# Substitutions in a minibinder against an actinomycete antibiotic biosynthesis monooxygenase

The target is an antibiotic biosynthesis monooxygenase from Actinomycetes, or possibly one domain of it.

Target sequence: MLVVNRFQVTDVEVFRADARAALKALSARPGFVAGHCGGSVDEEETWVLVTRWDSVGSYRRALSAYDVKMYATPLLARALPEASAFEVNLEAGPDGDVVEHDSDRSAQPWRGSTDDGAARR

Starting binder sequence: SEDEEEDKRLFKKYMKIHQKLVEKLLKLKEKLDKSGGDDPELMKEFDKVDAAIFKVKDIMIALKNRN

Predicted structure:
């Protein structure tokens, strides 16, 4: 599970503080794998927050946690209104091996299915 | 097409609604911070507004994908 949120940012120091709090809250949740926040090298105002989760269910449960609702949800709500939740199909590390993940669920419409109900962020 | 132009108008309408809902969510978070998070009625309202933001986002994505 990969979650990608893009932001248009005018006050970088406020945004970075908000992103730090969000990552702290999210990283404490079971199933959190990694998170990254970065500014675009091409577009001055564009920033991204990327998180990786071991499952859709883990991300869904994380969104119900109080600390996530208080310190992550307000930031995520400000993201550009774009598709943000992705099933990881291919993954590689520095060892050069490409791992393929189960993609059987790619035949389901993402919207309105029981499999995607909690992965709204 | 006329359908594309209608979708663009609806997208702009929902973008304004989305902005207002996000502002409301931020105000509710501020109130919850002041109460120390021990206000079930504020938390219920926070969750309700958050659910509305999700629905509006979903509508906006759907309008974009039809084009």
């Amino acid at each position: 599970m990969l979650v990608v949120n893009r932001f248009q940012v005018t006050d970088v120091e406020v945004f970075r503080a908000d992103a730090r709090a969000a990552l702290k809250a999210l990283s404490a949740r079971p199933g959190f794998v990694a998170g990254h926040c970065g500014g675009s090298v091409d577009e001055e105002e564009t920033w991204v927050l990327v998180t990786r989760w071991d499952s859709v269910g883990s991300y869904r449960r994380a969104l119900s946690a109080y600390d996530v609702k208080m310190y992550a949800t307000p930031l995520l709500a400000r993201a550009l209104p774009e598709a943000s939740a992705f099933e990881v199909n291919l993954e590689a590390g520095p060892d050069g091996d490409v791992v393929e993940h189960d993609s059987d669920r790619s035949a389901q419409p993402w919207r309105g299915s029981t499999d995607d109900g909690a992965a709204r962020r | 097409s006329e359908d594309e132009e209608e979708d663009k108008r609806l997208f702009k309408k929902y973008m304004k609604i989305h902005q207002k809902l996000v502002e409301k969510l931020l105000k509710l978070k501020e109130k919850l911070d002041k109460s120390g998070g021990d206000d079930p009625e504020l938390m219920k309202e926070f969750d309700k507004v958050d659910a509305a933001i999700f629905k509006v986002k979903d509508i906006m994505i759907a309008l974009k994908n039809r084009n």

All structures and effects here come from comparing computed models of the interface, and none is measured.

## D47Y

The starting design serves as the first baseline. In the binder's second helix, Asp47 forms a salt bridge with target Lys69, and this variant replaces it with tyrosine. Predicted affinity falls sharply, and the model cannot place the binder with confidence. The lost charge pairing is a likely cause, although the bulk of the ring may contribute. Asp47 stays.

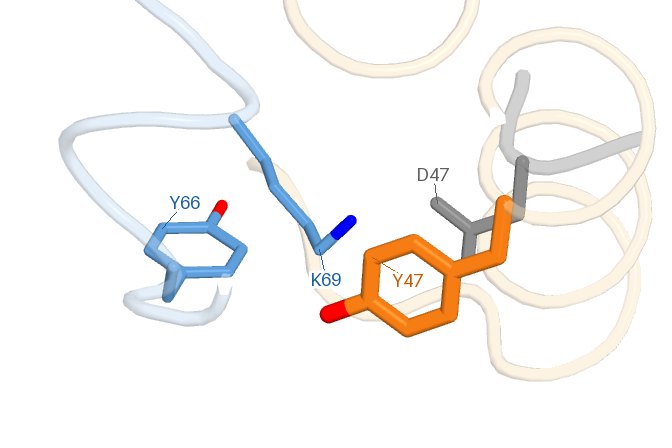
D47Y is shown with target Tyr66 and Lys69; in the close-ups, the old side chain is gray, the new one orange and the target's residues blue. Each close-up shows one of several predicted models, with close polar atoms joined by dashes; some don't hold up in repeat predictions, and the text doesn't count them.

## D47Q

Glutamine, polar but neutral, takes the place of the same Lys69-binding aspartate. This variant comes out far behind the baseline in the prediction, again without a reliable binding mode. Since an aromatic ring and a slimmer amide fare alike, the missing negative charge is the simplest explanation, and the aspartate is kept.

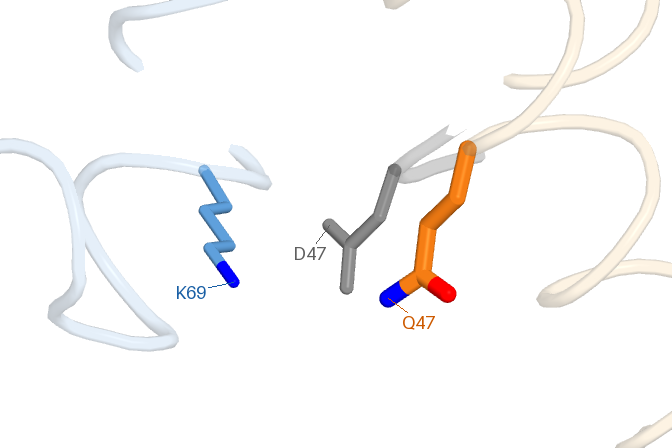
The D47Q substitution is drawn beside target Lys69.

## K57L

Further along the second helix, binder Lys57 rests against target Pro81 and hydrogen-bonds to Ser84 and the backbone of Glu82. With leucine here, predicted affinity falls. Leu57 still touches Pro81 but makes neither hydrogen bond. It can evidently stand in for the hydrocarbon stem of lysine, while the terminal amine seems to supply something that packing cannot. The baseline is unchanged.

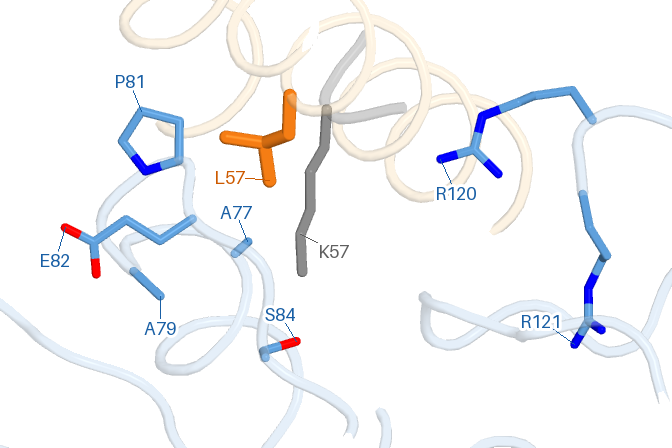
K57L is shown among target Ala77, Ala79, Pro81, Glu82, Ser84, Arg120 and Arg121.

## D50N

Asp50, on the binder's second helix, pairs with target Arg121. Substituting asparagine preserves the shape and removes the charge. The variant comes out behind in the prediction and is dropped. Asn50 only grazes target Thr73, and binder Lys57 exchanges its Pro81, Glu82 and Ser84 contacts for a hydrogen bond to the Leu76 backbone. The lost salt bridge probably contributes, though the shift at Lys57 may also matter.

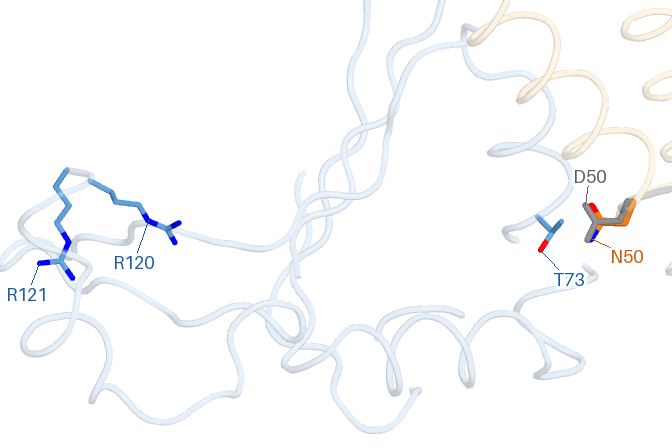
D50N appears with target Thr73, Arg120 and Arg121.

## I61T

Near the end of the second helix, binder Ile61 lies against target Glu82. Changing it to threonine leaves predicted affinity essentially level. Thr61 hydrogen-bonds to the backbone of target Pro81 and Glu82, while binder Lys57 moves its hydrogen bonds from Glu82 and Ser84 to the backbone of Leu76 and Ala79. The new polar contacts may simply offset the lost packing. Ile61 is retained.

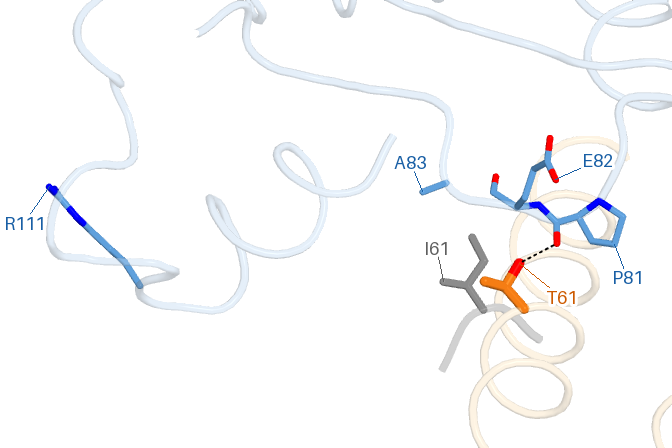
I61T is drawn with target Pro81, Glu82, Ala83 and Arg111.

## K29R

In the binder's first helix, Lys29 lies across target Met70 and Pro74. This variant carries arginine instead. Predicted affinity rises, and K29R enters the baseline.

Arg29 keeps both packing contacts and adds a hydrogen bond to the Met70 backbone. Its longer reach and broad guanidinium group plausibly let it donate to a carbonyl while its stem covers the nonpolar surface. Binder Lys57 also leaves Glu82 and Ser84 to bond with the backbone of target Leu76, Ala77 and Ala79, so the benefit may not be wholly local.

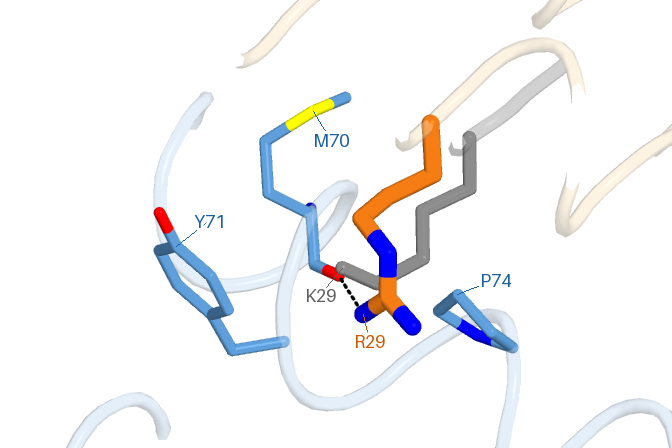
K29R is shown against target Met70, Tyr71 and Pro74.

## I61F

In the new baseline, binder Ile61 touches both Pro81 and Glu82 of the target. A phenylalanine at this position comes out about even in the prediction and is not adopted. The ring meets the same two residues, and binder Lys57 loses its hydrogen bond to Ala77. The extra bulk appears to be accommodated without finding a new partner.

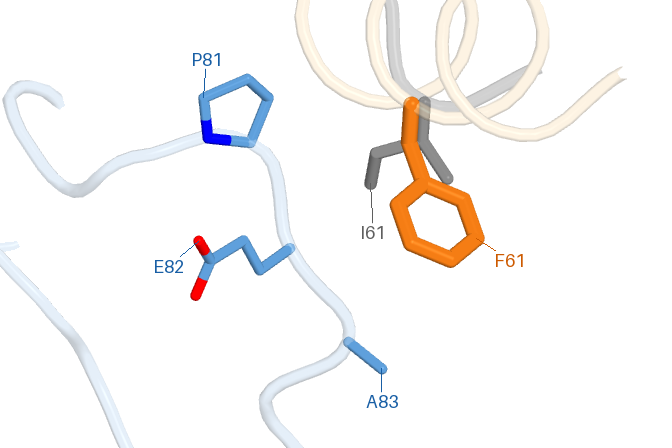
The I61F substitution appears with target Pro81, Glu82 and Ala83.

## R29E

Glutamate reverses the charge of binder Arg29, which covers target Met70 and Pro74 and bonds to the Met70 backbone. Predicted affinity falls steeply, so the arginine remains.

Glu29 preserves the packing, but a carboxylate cannot donate a hydrogen bond to a carbonyl. Binder Lys57 also loses its bonds to the target backbone, and a new one from the binder's Gly37 backbone to target Tyr66 does not make up the difference. The order of arginine, then lysine, then glutamate suggests that this site favors a positively charged donor.

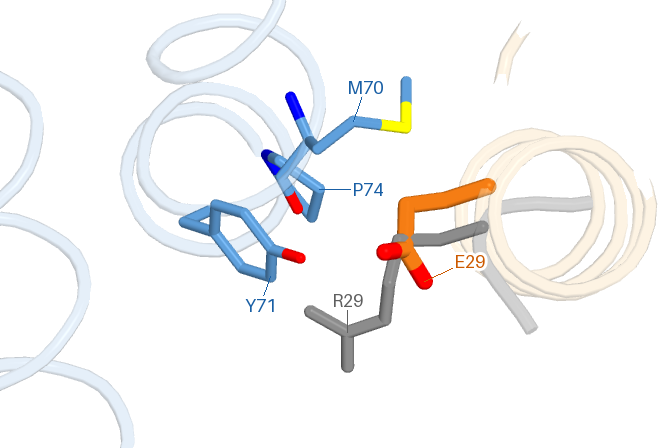
R29E is drawn with target Met70, Tyr71 and Pro74.

## I61V

Valine shortens binder Ile61, the neighbor of target Pro81 and Glu82, by one carbon. The prediction puts this variant far behind, and it is discarded. Val61 touches the same residues, and binder Lys57 loses its bond to Ala77, just as it does with phenylalanine. The contacts do not explain the drop, and size alone cannot either, since the similarly small threonine is tolerated in the earlier baseline.

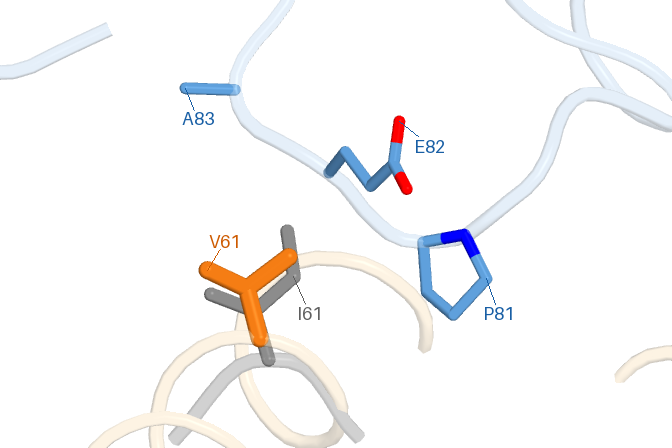
I61V is shown beside target Pro81, Glu82 and Ala83.

## D50E

In the current baseline, binder Asp50 only brushes target Thr73 and shows no salt bridge. Lengthening it to glutamate makes no appreciable difference to predicted affinity. Glu50 packs against Thr73 and hydrogen-bonds to it. Binder Met43 gains contact with target Met70, and binder Phe54 with Thr73 and Leu76, while binder Val22 leaves Ala77. Keeping the charge may matter more than adding contacts, and Asp50 stays.

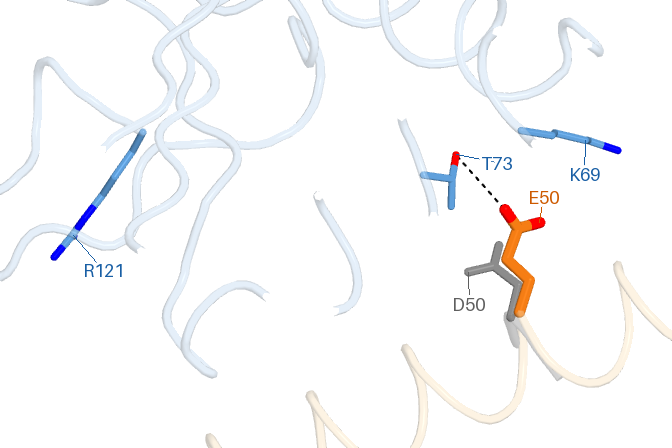
D50E appears with target Lys69, Thr73 and Arg121.

## L26Y

Leu26, in the binder's first helix, makes only glancing contact with target Pro74. Tyrosine in its place comes out ahead in the prediction, and the baseline becomes K29R/L26Y. Tyr26 packs properly against Pro74, and binder His18 gains contact with target Arg78. Aromatic rings often sit well against proline, and this one probably covers surface that leucine scarcely reaches.

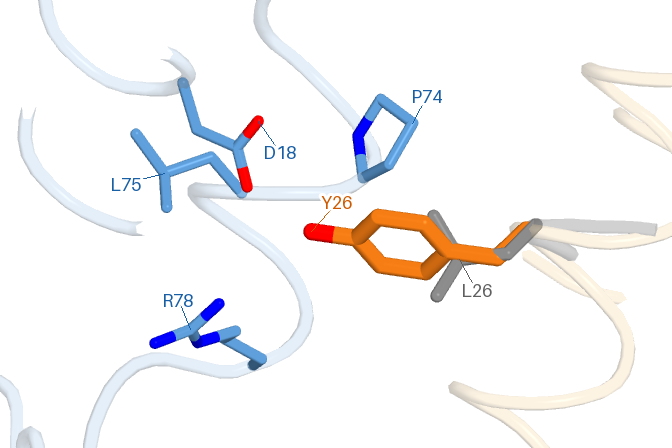
L26Y is drawn with target Asp18, Pro74, Leu75 and Arg78.

## L25Y

The adjacent binder residue, Leu25, already sits against target Pro74. When it too becomes tyrosine, predicted affinity falls heavily and no dependable arrangement of the complex emerges. The ring may crowd a space that leucine fits closely, but there is no trustworthy structure to confirm this. Leu25 is kept.

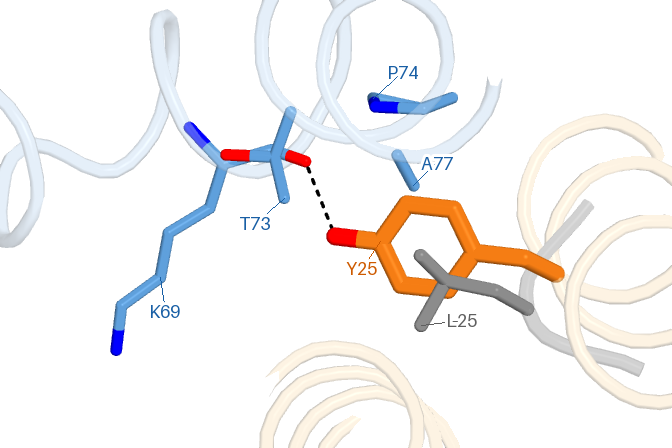
L25Y is shown with target Lys69, Thr73, Pro74 and Ala77.

## D58W

Asp58, in the binder's second helix, has no persistent contact with the target. Its substitution by tryptophan leaves the variant level with the baseline in the prediction. Trp58 reaches target Ala83, binder Tyr26 gains a hydrogen bond to target Arg78, and binder Lys57 packs against Ala77. The large ring perhaps stays too exposed at this edge of the interface to add much, and it is not carried forward.

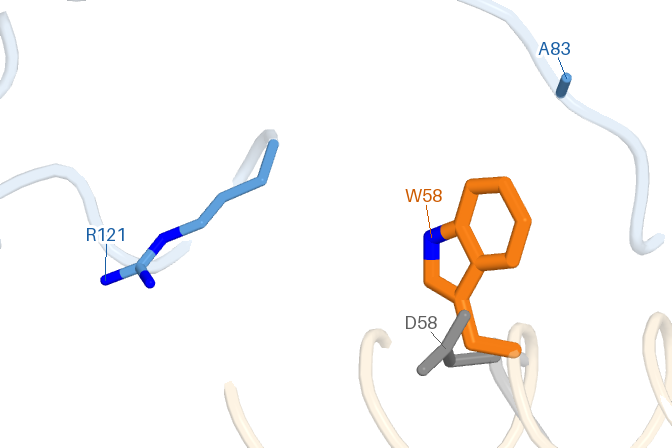
D58W is drawn beside target Ala83 and Arg121.

## L25T

Here the smaller, polar threonine replaces binder Leu25 against target Pro74. A large fall in predicted affinity follows, with the binder's position left uncertain, and the baseline stands. Threonine offers less nonpolar surface and is a poorer helix former. Taken with the tyrosine variant, this suggests that the position needs an aliphatic side chain close to leucine in size and shape.

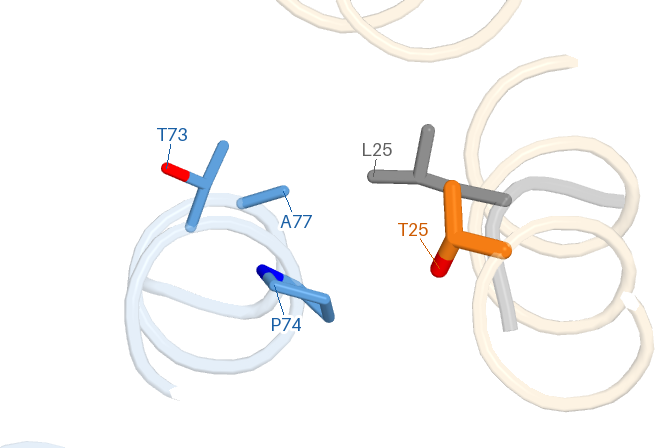
L25T appears with target Thr73, Pro74 and Ala77.

## D50N on the K29R/L26Y baseline

Asparagine again replaces binder Asp50, which in this baseline only skims target Thr73. The variant comes out behind in the prediction and is set aside. Asn50 makes the same faint contact, binder Phe54 gains target Leu76 and Ala77, and binder Phe46 loses Thr73. With glutamate tolerated and asparagine unfavorable in both backgrounds, negative charge seems useful here even without a steady salt bridge, perhaps through attraction to target Arg121.

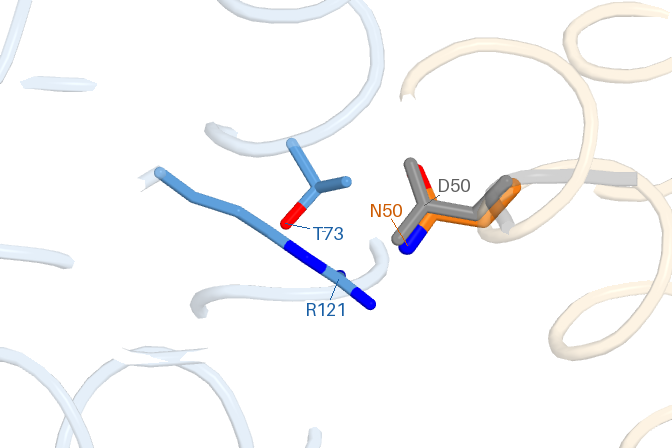
D50N is shown with target Thr73 and Arg121.

## Y26R

This variant exchanges binder Tyr26, which rests on target Pro74, for arginine. Predicted affinity falls, and the tyrosine is retained.

Arg26 finds no lasting partner. The binder also loses the contacts of His18 with target Arg78 and of Phe46 with Met70, along with the hydrogen bond from Arg29. Binder Asp50 pairs with target Arg121 and binder Phe54 meets Arg120, but these gains fall short. A flexible cation probably covers Pro74 less well than a ring and may be repelled by target Arg78.

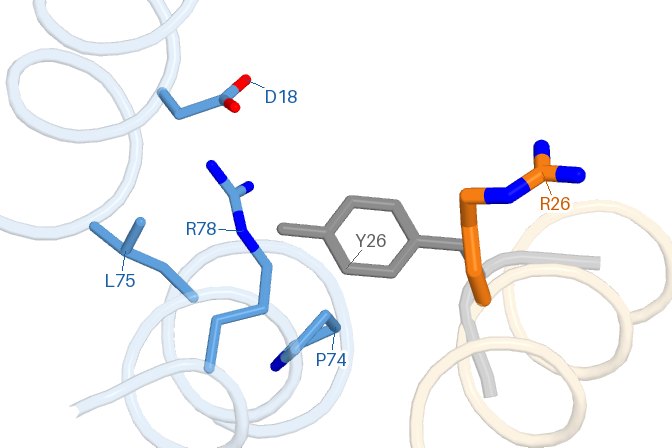
Y26R is drawn with target Asp18, Pro74, Leu75 and Arg78.

## M60D

Met60, late in the binder's second helix, lies against target Pro81. An aspartate there comes out far behind in the prediction and is not kept.

Asp60 still touches Pro81, but it likely pays a price for holding a charge against a nonpolar ring. Binder Lys57 loses its bonds to target Leu76 and Ala77, and binder His18 leaves Arg78. New contacts from binder Met15, Tyr26 and Met43 to target Pro81, Arg78 and Lys69, respectively, do not compensate.

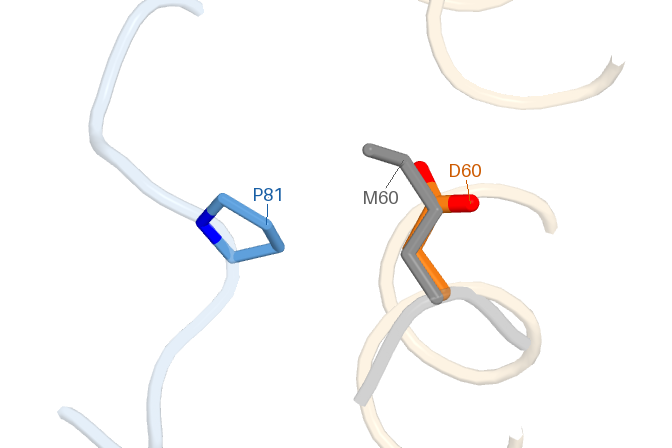
The M60D substitution is shown against target Pro81.

## D33L

Toward the end of the binder's first helix, Asp33 hydrogen-bonds to target Tyr71. With leucine substituted, predicted affinity rises, and D33L joins the baseline.

Leu33 gives up that bond and packs against target Met70. Binder His18 and Val22 lose contact with target Arg78, while binder Tyr26 bonds to it and binder Lys57 packs against Ala77. Both of these gains also occur with D58W, to no net benefit, so the added nonpolar cover of Met70 is the likelier cause.

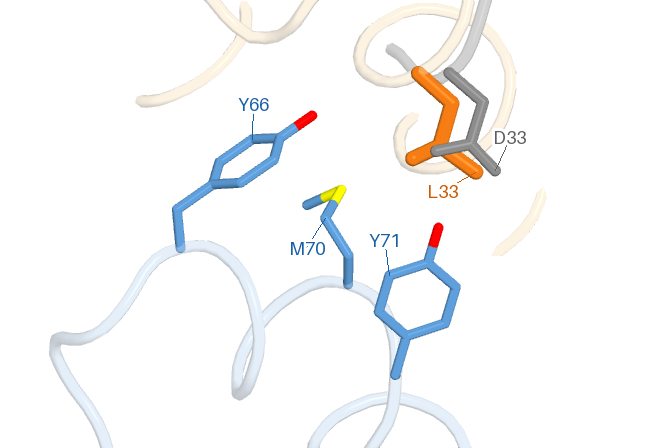
D33L appears with target Tyr66, Met70 and Tyr71.

## The preferences of the target

The best design overall is L26Y/K29R/D33L, with all its substitutions in the first helix. It comes out far ahead of the starting design in the prediction, and its interface is modelled with confidence.

Final binder sequence: SEDEEEDKRLFKKYMKIHQKLVEKLYKLREKLLKSGGDDPELMKEFDKVDAAIFKVKDIMIALKNRN

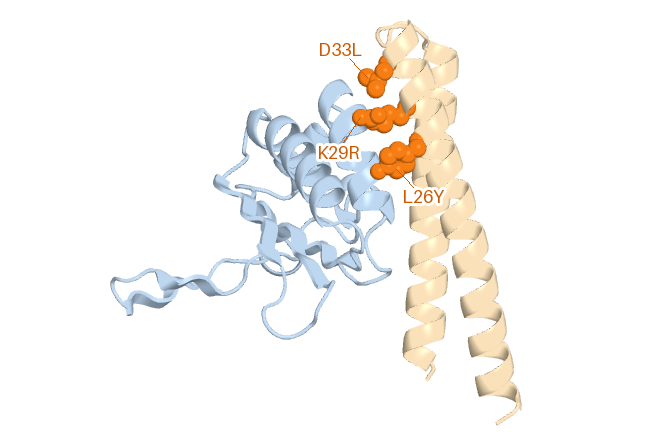
The final complex is shown with the target in pale blue, the binder in pale orange and the side chains that differ from the start as orange spheres.

The predictions favor close packing of the binder's first helix over target Met70 and Pro74. This calls for leucine at binder positions 25 and 33, tyrosine at 26 and arginine at 29. In the final model, Tyr26 and Arg29 both pack and donate hydrogen bonds to the target backbone, and Tyr26 also bonds to target Arg78. Binder Val22, Leu32, Met43, Phe46 and Ile53 add nonpolar contacts, although their importance is untested.

On the second helix, the predictions favor aspartate at binder position 47 for target Lys69 and either acidic residue at 50, near target Arg121. They also favor lysine at 57, which bonds to the backbone of target Leu76, Ala77 and Ala79, and a nonpolar side chain such as methionine at 60, against target Pro81. The substitutions at 58 and 61 offer no predicted gain.

The models argue against neutralizing binder positions 47 or 50, removing the amine at 57, placing an acid at 29 or 60, or putting arginine at 26. They also disfavor both a larger aromatic and a smaller polar residue at 25 and, for reasons the contacts leave unclear, valine at 61.